# A nanobody on the helical face of a methyltransferase

The surface covered by this nanobody was mostly helical. One helix of the target displayed a phenylalanine and small alanines among charged side chains, and a helix near the N-terminus lay alongside it. The target was a class I SAM-dependent methyltransferase from Burkholderiaceae, possibly a single domain of the full protein.

Target sequence: MSFSTRYSQYYDLFYHEKNYKAEAAFVTDLLGRYGIVSGHLMDLGCGTGRHAAELAATGFSVSGIDMSFDMLARADARRTSLPGTVAKRLKFQQGDARSVRTEELYDAVVSLFHVASYQTTNADFMAMCHTAATHLPRSGLFLFDCWYGPAVLADPPKVRIKRATSDETAVIRIAEPLMRPHENTVTVNYTIMMTDGKTQCVETVLETHVMRYMFKPEVELMLDLSGFEVLDSVRWMGGELSAADLSATFVARKR

Starting nanobody sequence: DVQLQESGGGSVQAGGSLTLSCTASGLTVNRNLLGWYRQAPGKERELIATIAADGTAYYKDSVQGRFIITRDNTGDNTKSTVTLQMNRLKPEDTAVYYCNTLDVETERETWGQGTRVTVSS

Predicted structure:
């Protein structure tokens, strides 16, 4: 599904409070625990480059990959606004997480904010794992987060209404989930009503998102088949992973 | 505050050329991404080209090779003029074209009033 300008504005409104600096620090600490304290990172599914910019500010060189033309235009603009020493450590290119090939090797591949959960089939997730493996030397790391199945099953998603307002736009999002347990997916039908602050006109967008919730044994098997040894699985942002945690972080090492 | 003044629209036969211009004031020039969007009748507004303060340009595939975006920054770092040269126009290029600025730190956007372009077959 392609992103429109209006959708990009909605996305920014709903996620403006996300603490990208704290998340980049978590990623840096976790990579450091397993031996990667500097070097070159691939950021698979980088969006507007907020994580990539924070990682570059700590000293990494970061190559960001995203499918969206709109996201990459914003990511490049972020890069050019940074001090020259940081900006030269960032680059962005368009690519699909399942198939992109940059012809470079990286010390680690990271994939953040549930990009892995948009890989809703085993074939798609393994294609993403193969992309990571192709870009890593022996002992390189693949780090990603995903929507965690035990928590989803214990407290399944419900209909939710979320509101956000700026000077220029008021947004109401209605999320109507449908569980598909035979596929370990949730189909969420969104109704997004956007009110223009000046004209008071309302535009309504309907979207369907399918996300996969994942379990340790299947993730570990697919990583193993892709040439990885799983080193750790932890709660997103730190702590022991429990069945109540909605987001899990996996760290795997290329054999 | 950022202010935008657009000009240059009009009607042209297929195969013709038009140039759009947008003067943006109140910028912090090195932080502002300038761009052109368009909205065809019955369609969503779409990004077609951007240009960063350092002159780095990015084009949607549908206009690549036909449209040229350029940017001229003032020495006092508060104003830029962005220009879109549109060549080999097609009827599918008929739309309202909007100049846009984005401050990459605050993510604040400012939009022009829109300039109509009509390409007749």
């Amino acid at each position: 599904m392609s992103f429109s300008t209006r959708y990009s504005q909605y996305y920014d409104l709903f996620y403006h409070e996300k603490n990208y600096k704290a998340e980049a620090a978590f990623v840096t600490d976790l990579l450091g625990r397993y031996g990667i304290v500097s070097g070159h990172l691939m950021d698979l599914g980088c969006g507007t480059g907020r994580h990539a910019a924070e990682l570059a500010a700590t000293g990494f060189s970061v190559s960001g990959i995203d499918m969206s033309f709109d996201m990459l235009a914003r990511a490049d603009a972020r890069r050019t606004s940074l001090p020259g020493t940081v900006a030269k450590r960032l680059k962005f290119q368009q690519g699909d997480a399942r198939s992109v090939r940059t012809e470079e090797l990286y010390d680690a591949v990271v994939s953040l904010f549930h990009v892995a959960s948009y890989q809703t089939t085993n074939a798609d997730f393994m294609a993403m794992c193969h992309t990571a493996a192709t870009h890593l030397p022996r002992s390189g790391l693949f780090l990603f987060d995903c929507w965690y199945g035990p928590a989803v099953l214990a407290d399944p998603p419900k209909v939710r209404i979320k509101r956000a307002t700026s000077d220029e736009t008021a947004v109401i999002r209605i999320a109507e989930p449908l569980m598909r347990p035979h596929e370990n997916t949730v189909t969420v039908n969104y109704t997004i009503m956007m009110t223009d602050g000046k004209t008071q006109c309302v535009e309504t967008v309907l979207e369907t998102h399918v996300m996969r919730y994942m379990f340790k044994p299947e993730v570990e098997l697919m990583l193993d088949l892709s040439g990885f040894e799983v080193l750790d699985s932890v709660r997103w942002m730190g702590g022991e992973l429990s069945a109540a945690d909605l987001s899990a972080t996996f760290v795997a090492r290329k054999r | 505050d950022v202010q935008l003044q657009e000009s240059g629209g009009g009607s042209v036969q297929a195969g013709g050329s038009l140039t759009l211009s947008c003067t943006a004031s109140g910028l912090t020039v090195n932080r502002n991404l300038l761009g052109w969007y368009r909205q065809a009748p019955g369609k969503e507004r779409e990004l077609i080209a951007t240009i960063a303060a350092d002159g780095t340009a990015y084009y949607k595939d549908s206009v690549q090779g036909r449209f040229i975006i350029t940017r001229d920054n003032t020495g006092d770092n508060t104003k830029s003029t962005v220009t879109l040269q549109m060549n080999r126009l097609k009827p599918e290029d008929t739309a309202v074209y909007y100049c846009n600025t984005l401050d990459v730190e605050t993510e604040r956007e400012t939009w022009g009033q829109g300039t109509r372009v009509t390409v007749s077959s």

All structures and outcomes were computed rather than measured, with each edit's effect inferred from a modelled complex. Each candidate was a single edit to the best design so far and was compared with it. Residues are numbered sequentially along each chain, without an antibody numbering scheme.

## CDR3 and CDR1 beside the helices

Carrying Glu109Gln in CDR3, the binder was predicted to attach to the target more firmly. The glutamate had formed a salt bridge with the target's Arg74, whereas the neutral glutamine made a hydrogen bond to the backbone of the target's Gln9. An amide can donate a hydrogen bond, which a charged carboxylate cannot.

The whole binder also settled differently. Its Leu33 and Thr50 came against the target's Ala73, and its Tyr37 against the target's Gln9. Meanwhile its Glu107 lost salt bridges to the target's Arg50 and Arg78, and its Trp111 left the target's Thr5. The gain may therefore have come from the new seating as much as from the new bond. Glu109Gln was carried forward.

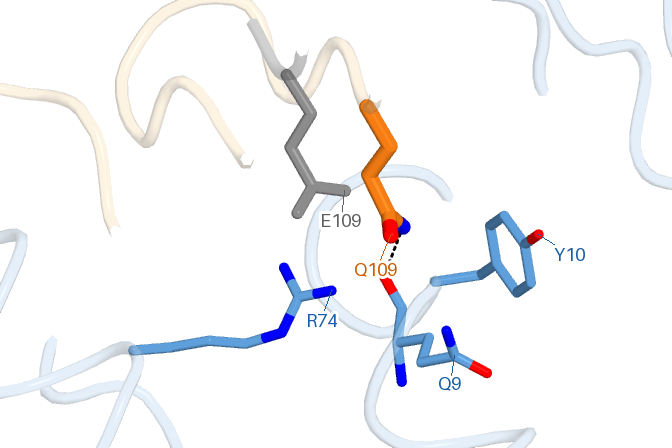
Glu109Gln near the target's Gln9, Tyr10 and Arg74, with the old side chain in gray, the new one in orange and target residues in blue. Here and below, any dashes link polar atoms that lie close in one sampled model; the text counts only contacts that most of the models share.

For this binder, Asn30Arg in CDR1 was predicted to be about neutral for binding. The asparagine had used its main chain to hydrogen-bond to the target's Thr80, while the arginine only grazed Thr80 and Ser81. The longer, charged side chain found no partner, and the lost bond carried no evident cost. Asn30 stayed.

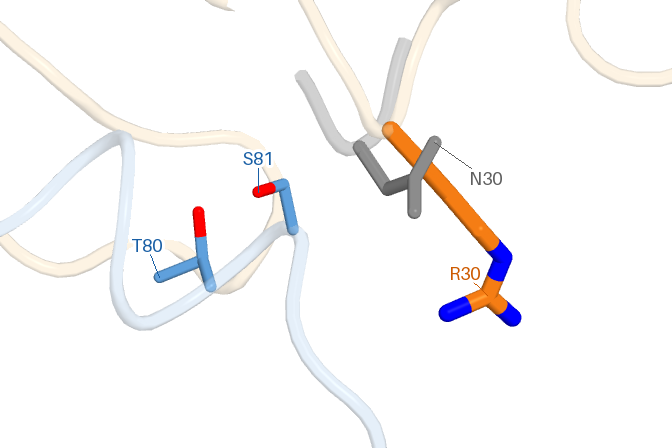
Asn30Arg with the target's Thr80 and Ser81.

For the Val104Pro variant, the modelled interface bound worse. This CDR3 valine had rested against the target's Ala77, and the proline touched both Ala77 and Ser81. The binder's Glu107 also regained its salt bridge to the target's Arg78. In CDR2, however, Thr56 came away from the target's Asp76, and Tyr58 from the target's Leu72 and Ala73. Proline restricts the backbone, and a stiffer CDR3 may have tilted the binder enough to loosen CDR2. Val104 was retained.

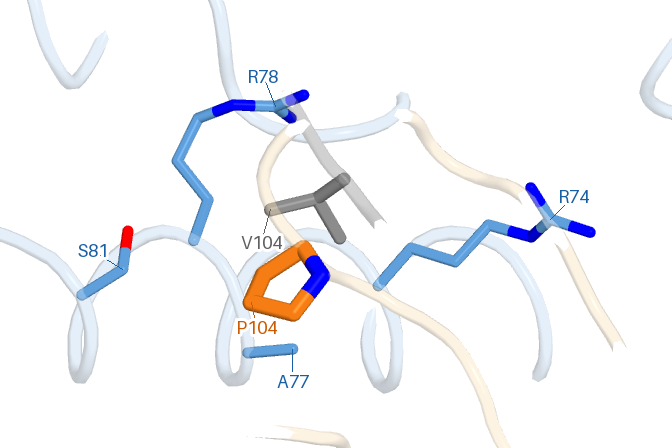
Val104Pro with the target's Arg74, Ala77, Arg78 and Ser81.

## CDR2 and the surface around the target's Phe69

Given Tyr58Arg in CDR2, the binder was expected to bind the target far better. The tyrosine had lain across the target's Phe69, Leu72, Ala73 and Asp76. Arginine kept contact with Phe69, Leu72 and Asp76, and added a salt bridge to Asp76 and a hydrogen bond to the backbone of Phe92, in a neighbouring target strand.

Arginine seemed well matched to this mixed patch, since its hydrocarbon stem can lie on nonpolar groups while its charged tip reaches oxygen atoms beyond them. Elsewhere, the binder's Asp54 no longer sat close to the like charge of the target's Asp76, and the binder's Ala52 now touched that residue. In CDR1, Asn30 gained a hydrogen bond between its backbone and that of the target's Ser81, and Arg31 settled against the same serine. Tyr58Arg joined Glu109Gln in the best design so far.

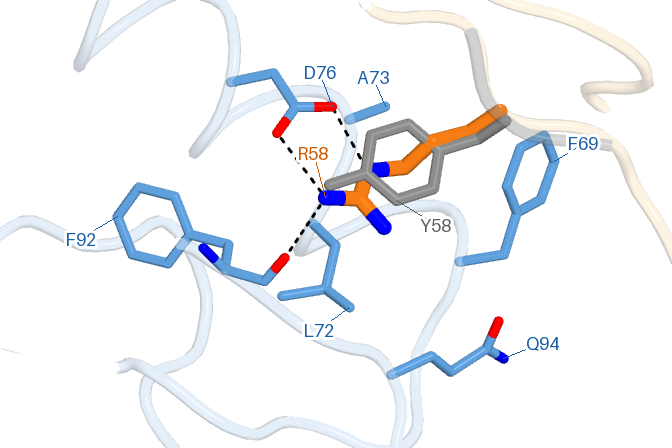
Tyr58Arg with the target's Phe69, Leu72, Ala73, Asp76, Phe92 and Gln94.

For the Arg58Val variant, we expected binding far weaker than that of the best design so far. Valine reached only the target's Phe69, giving up Leu72, the salt bridge to Asp76 and the bond to Phe92. The binder moved on the surface, and its Asn30 and Arg31 lost their hold on the target's Thr80 and Ser81. New contacts from the binder's Val104 to the target's Arg78, and from its Glu105 to the target's Arg50, did not compensate. Taken together, tyrosine, arginine and valine suggested that position 58 benefited from both reach and positive charge. Arg58 remained.

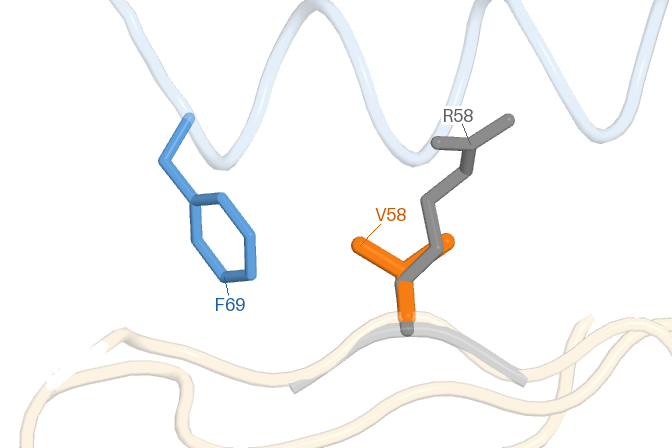
Arg58Val with the target's Phe69, the old binder superimposed on the new pose.

## The loops around the central helix

Glu107Asp, when placed in CDR3 of the best design so far, left predicted binding about where it was. The glutamate had lain against the target's Asp12 and Leu13 and hydrogen-bonded to the Leu13 backbone. The shorter aspartate formed a salt bridge with the target's Arg74 and a main-chain hydrogen bond to its Ser166, but sat near the like charge of its Asp12. At the target's Gln9, a hydrogen bond from the binder's Tyr37 appeared as Gln109 lost its bond to the backbone. These exchanges may have cancelled out, and the edit was not kept.

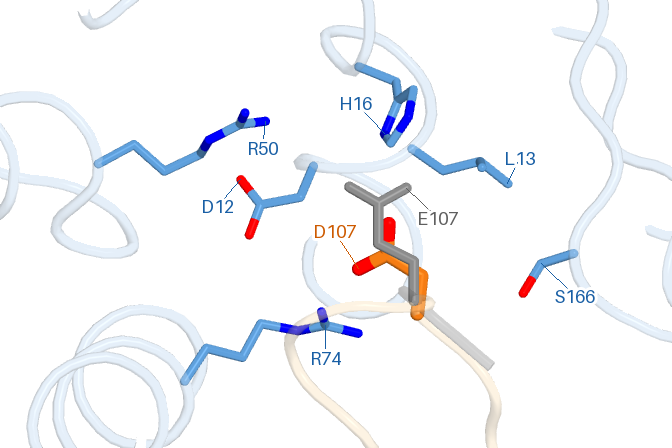
Glu107Asp with the target's Asp12, Leu13, His16, Arg50, Arg74 and Ser166.

Carrying Leu33Pro in CDR1, the binder was predicted to attach far less firmly. Leucine had spanned the target's Ala73 and Ala77, one helical turn apart, whereas proline reached only Ala77. Alanines leave a low, nonpolar stretch on a helix that a projecting leucine can cover well. Proline also lacks a backbone NH and may have distorted the loop, for the binder's Asn30 and Arg31 lost their contacts with the target's Thr80 and Ser81. The binder's Val104 picked up a contact with Ser81, but this did not make up the loss. Leu33 stayed.

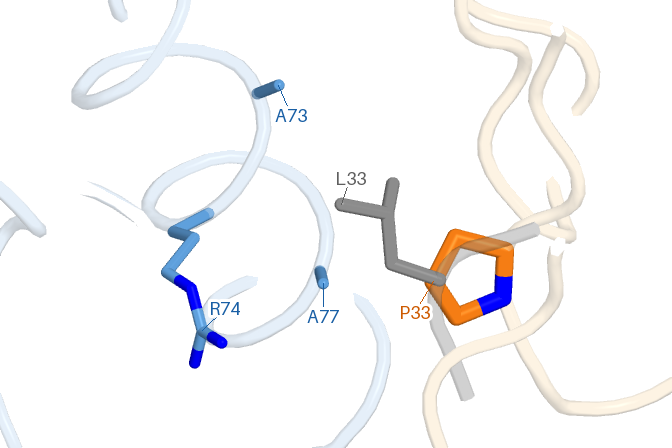
Leu33Pro with the target's Ala73, Arg74 and Ala77.

For this binder, Leu34Met in CDR1 made little difference to computed binding. Neither side chain touched the target consistently. This position usually points into a nanobody's core, where methionine is a conservative replacement. The binder's Glu107 lost its hydrogen bond to the target's Leu13 without an evident penalty. The edit was not adopted.

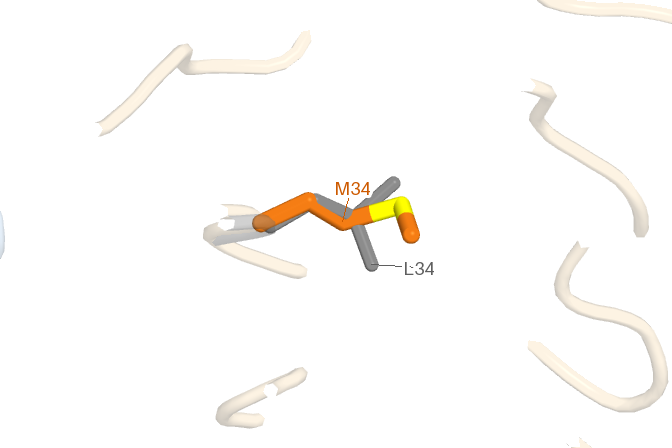
Leu34Met, with no target residue close enough to be drawn.

For the Tyr59Glu variant, the modelled interface bound much as before. Old and new side chains at this CDR2 position only brushed the target's Phe69, which probably explained why swapping a ring for an acid mattered so little. The binder's Arg108 also stopped resting against the target's Asp167. Tyr59 was retained.

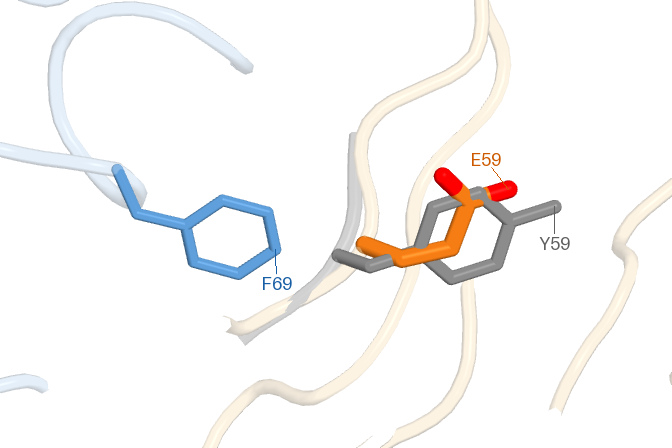
Tyr59Glu with the target's Phe69.

Given Leu102Phe in CDR3, the binder was expected to bind the target about as well as before. Both residues lay against the target's Arg74, whose long side chain can accommodate an aliphatic or an aromatic neighbour. The binder's Tyr37 gained a hydrogen bond to the target's Gln9, and its Val104 met the target's Arg78. In exchange, its Gln109 lost the bond to the Gln9 backbone, and its Arg108 eased away from the target's Asp167. The larger ring brought no net gain, so Leu102 stayed.

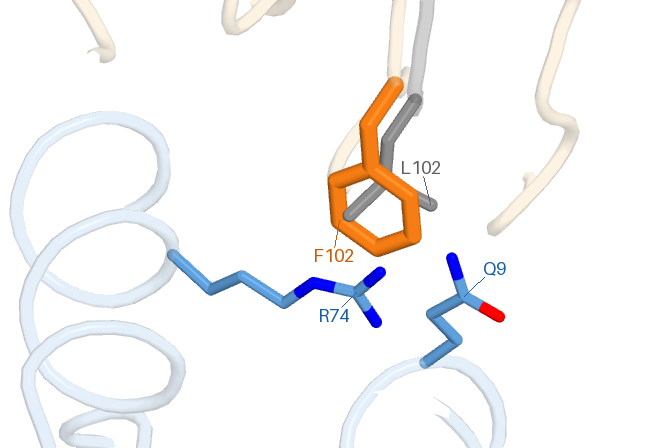
Leu102Phe with the target's Gln9 and Arg74.

## Along the three CDRs

For the Thr110Ser variant, we expected binding on par with the best design so far. Neither residue at this CDR3 position made a lasting contact with the target, and removing a methyl group left the other contacts as they were. The edit was set aside.

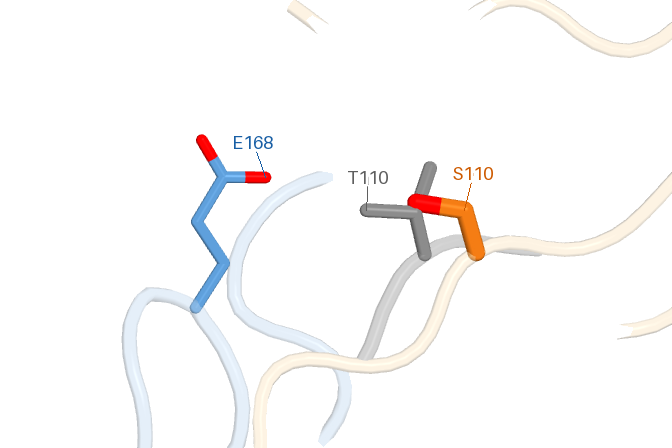
Thr110Ser with the target's Glu168.

Glu107Ile, when placed in the best design so far, left predicted binding essentially unchanged. Isoleucine still lay against the target's Asp12 and Leu13 but could not make the glutamate's hydrogen bond. The binder's Gln109 also lost its bond to the backbone of the target's Gln9. With glutamate, aspartate and isoleucine all faring alike, position 107 appeared to need no particular charge. Glu107 remained.

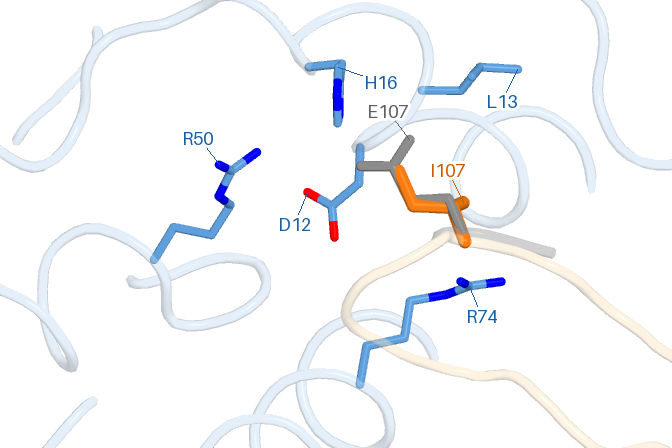
Glu107Ile with the target's Asp12, Leu13, His16, Arg50 and Arg74.

Carrying Arg31Lys in CDR1, the binder was predicted to attach with about equal firmness. Lysine rested against the target's Ser81 as arginine had, suggesting that either long, basic side chain would serve. The bond from the binder's Gln109 to the backbone of the target's Gln9 again vanished without an apparent cost, so that bond alone probably did not explain the benefit of Glu109Gln. Arg31 was kept.

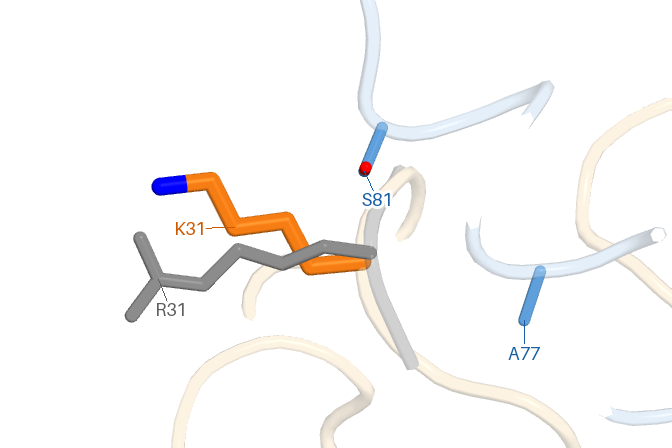
Arg31Lys with the target's Ala77 and Ser81.

For this binder, Thr50Val in CDR2 was predicted to hinder binding. Threonine had touched the target's Ala73, and valine, similar in shape but lacking the hydroxyl, touched both Ala73 and Phe69. The binder's Glu44 gained a contact with the target's Arg6, while its Glu107 lost the bond to the target's Leu13, a loss that other candidates had tolerated. The contacts did not explain this result. Thr50 stayed.

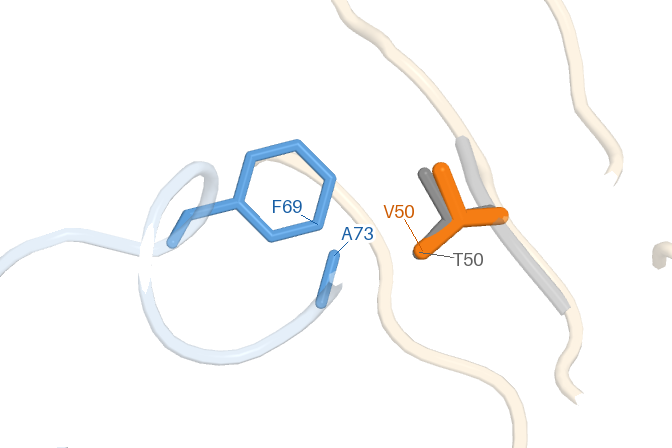
Thr50Val with the target's Phe69 and Ala73.

For the Arg108Leu variant, the modelled interface bound no differently to speak of. This CDR3 arginine had formed a salt bridge with Asp167 in a target loop, while leucine made no persistent contact. The bond from the binder's Glu107 to the target's Leu13 disappeared too. Salt bridges exposed to water often contribute little, which may have been the case here. The edit was not carried forward.

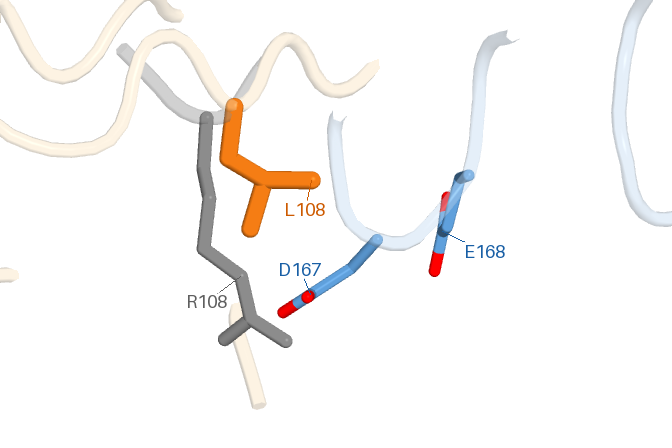
Arg108Leu with the target's Asp167 and Glu168.

## The assembled interface

The best design overall carried Glu109Gln and Tyr58Arg. It was predicted to bind far better than the starting nanobody, and its interface was modelled with confidence.

Final nanobody sequence: DVQLQESGGGSVQAGGSLTLSCTASGLTVNRNLLGWYRQAPGKERELIATIAADGTARYKDSVQGRFIITRDNTGDNTKSTVTLQMNRLKPEDTAVYYCNTLDVETERQTWGQGTRVTVSS

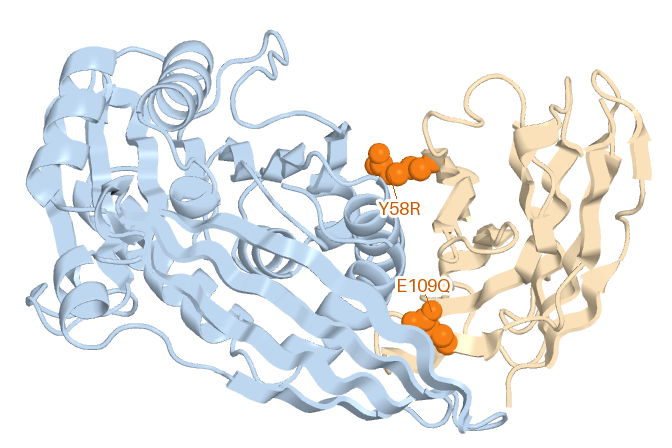
The whole final complex, with the target in pale blue, the binder in pale orange and the side chains that differ from the start as orange spheres.

## What this target wanted from a binder

The predictions favored a binder seated along the target helix from Phe69 to Ser81. The clearest preference was for arginine at binder position 58, long enough to cross the target's Phe69 and Leu72 and able to bond with its Asp76 and the Phe92 backbone. They also favored leucine at binder position 33 over the target's Ala73 and Ala77, valine at 104 beside Ala77, threonine at 50, and neutral glutamine at 109 near the target's Gln9.

Binder positions 30, 31, 34, 59, 102, 107, 108 and 110 tolerated the replacements tried, but none offered a clear predicted gain. The models argued against proline at 33 or 104 and valine at 50 or 58. They also cautioned against valuing every salt bridge alike: the one to the target's Asp76 accompanied a large predicted gain, whereas those to its Arg74 and Asp167 could be given up.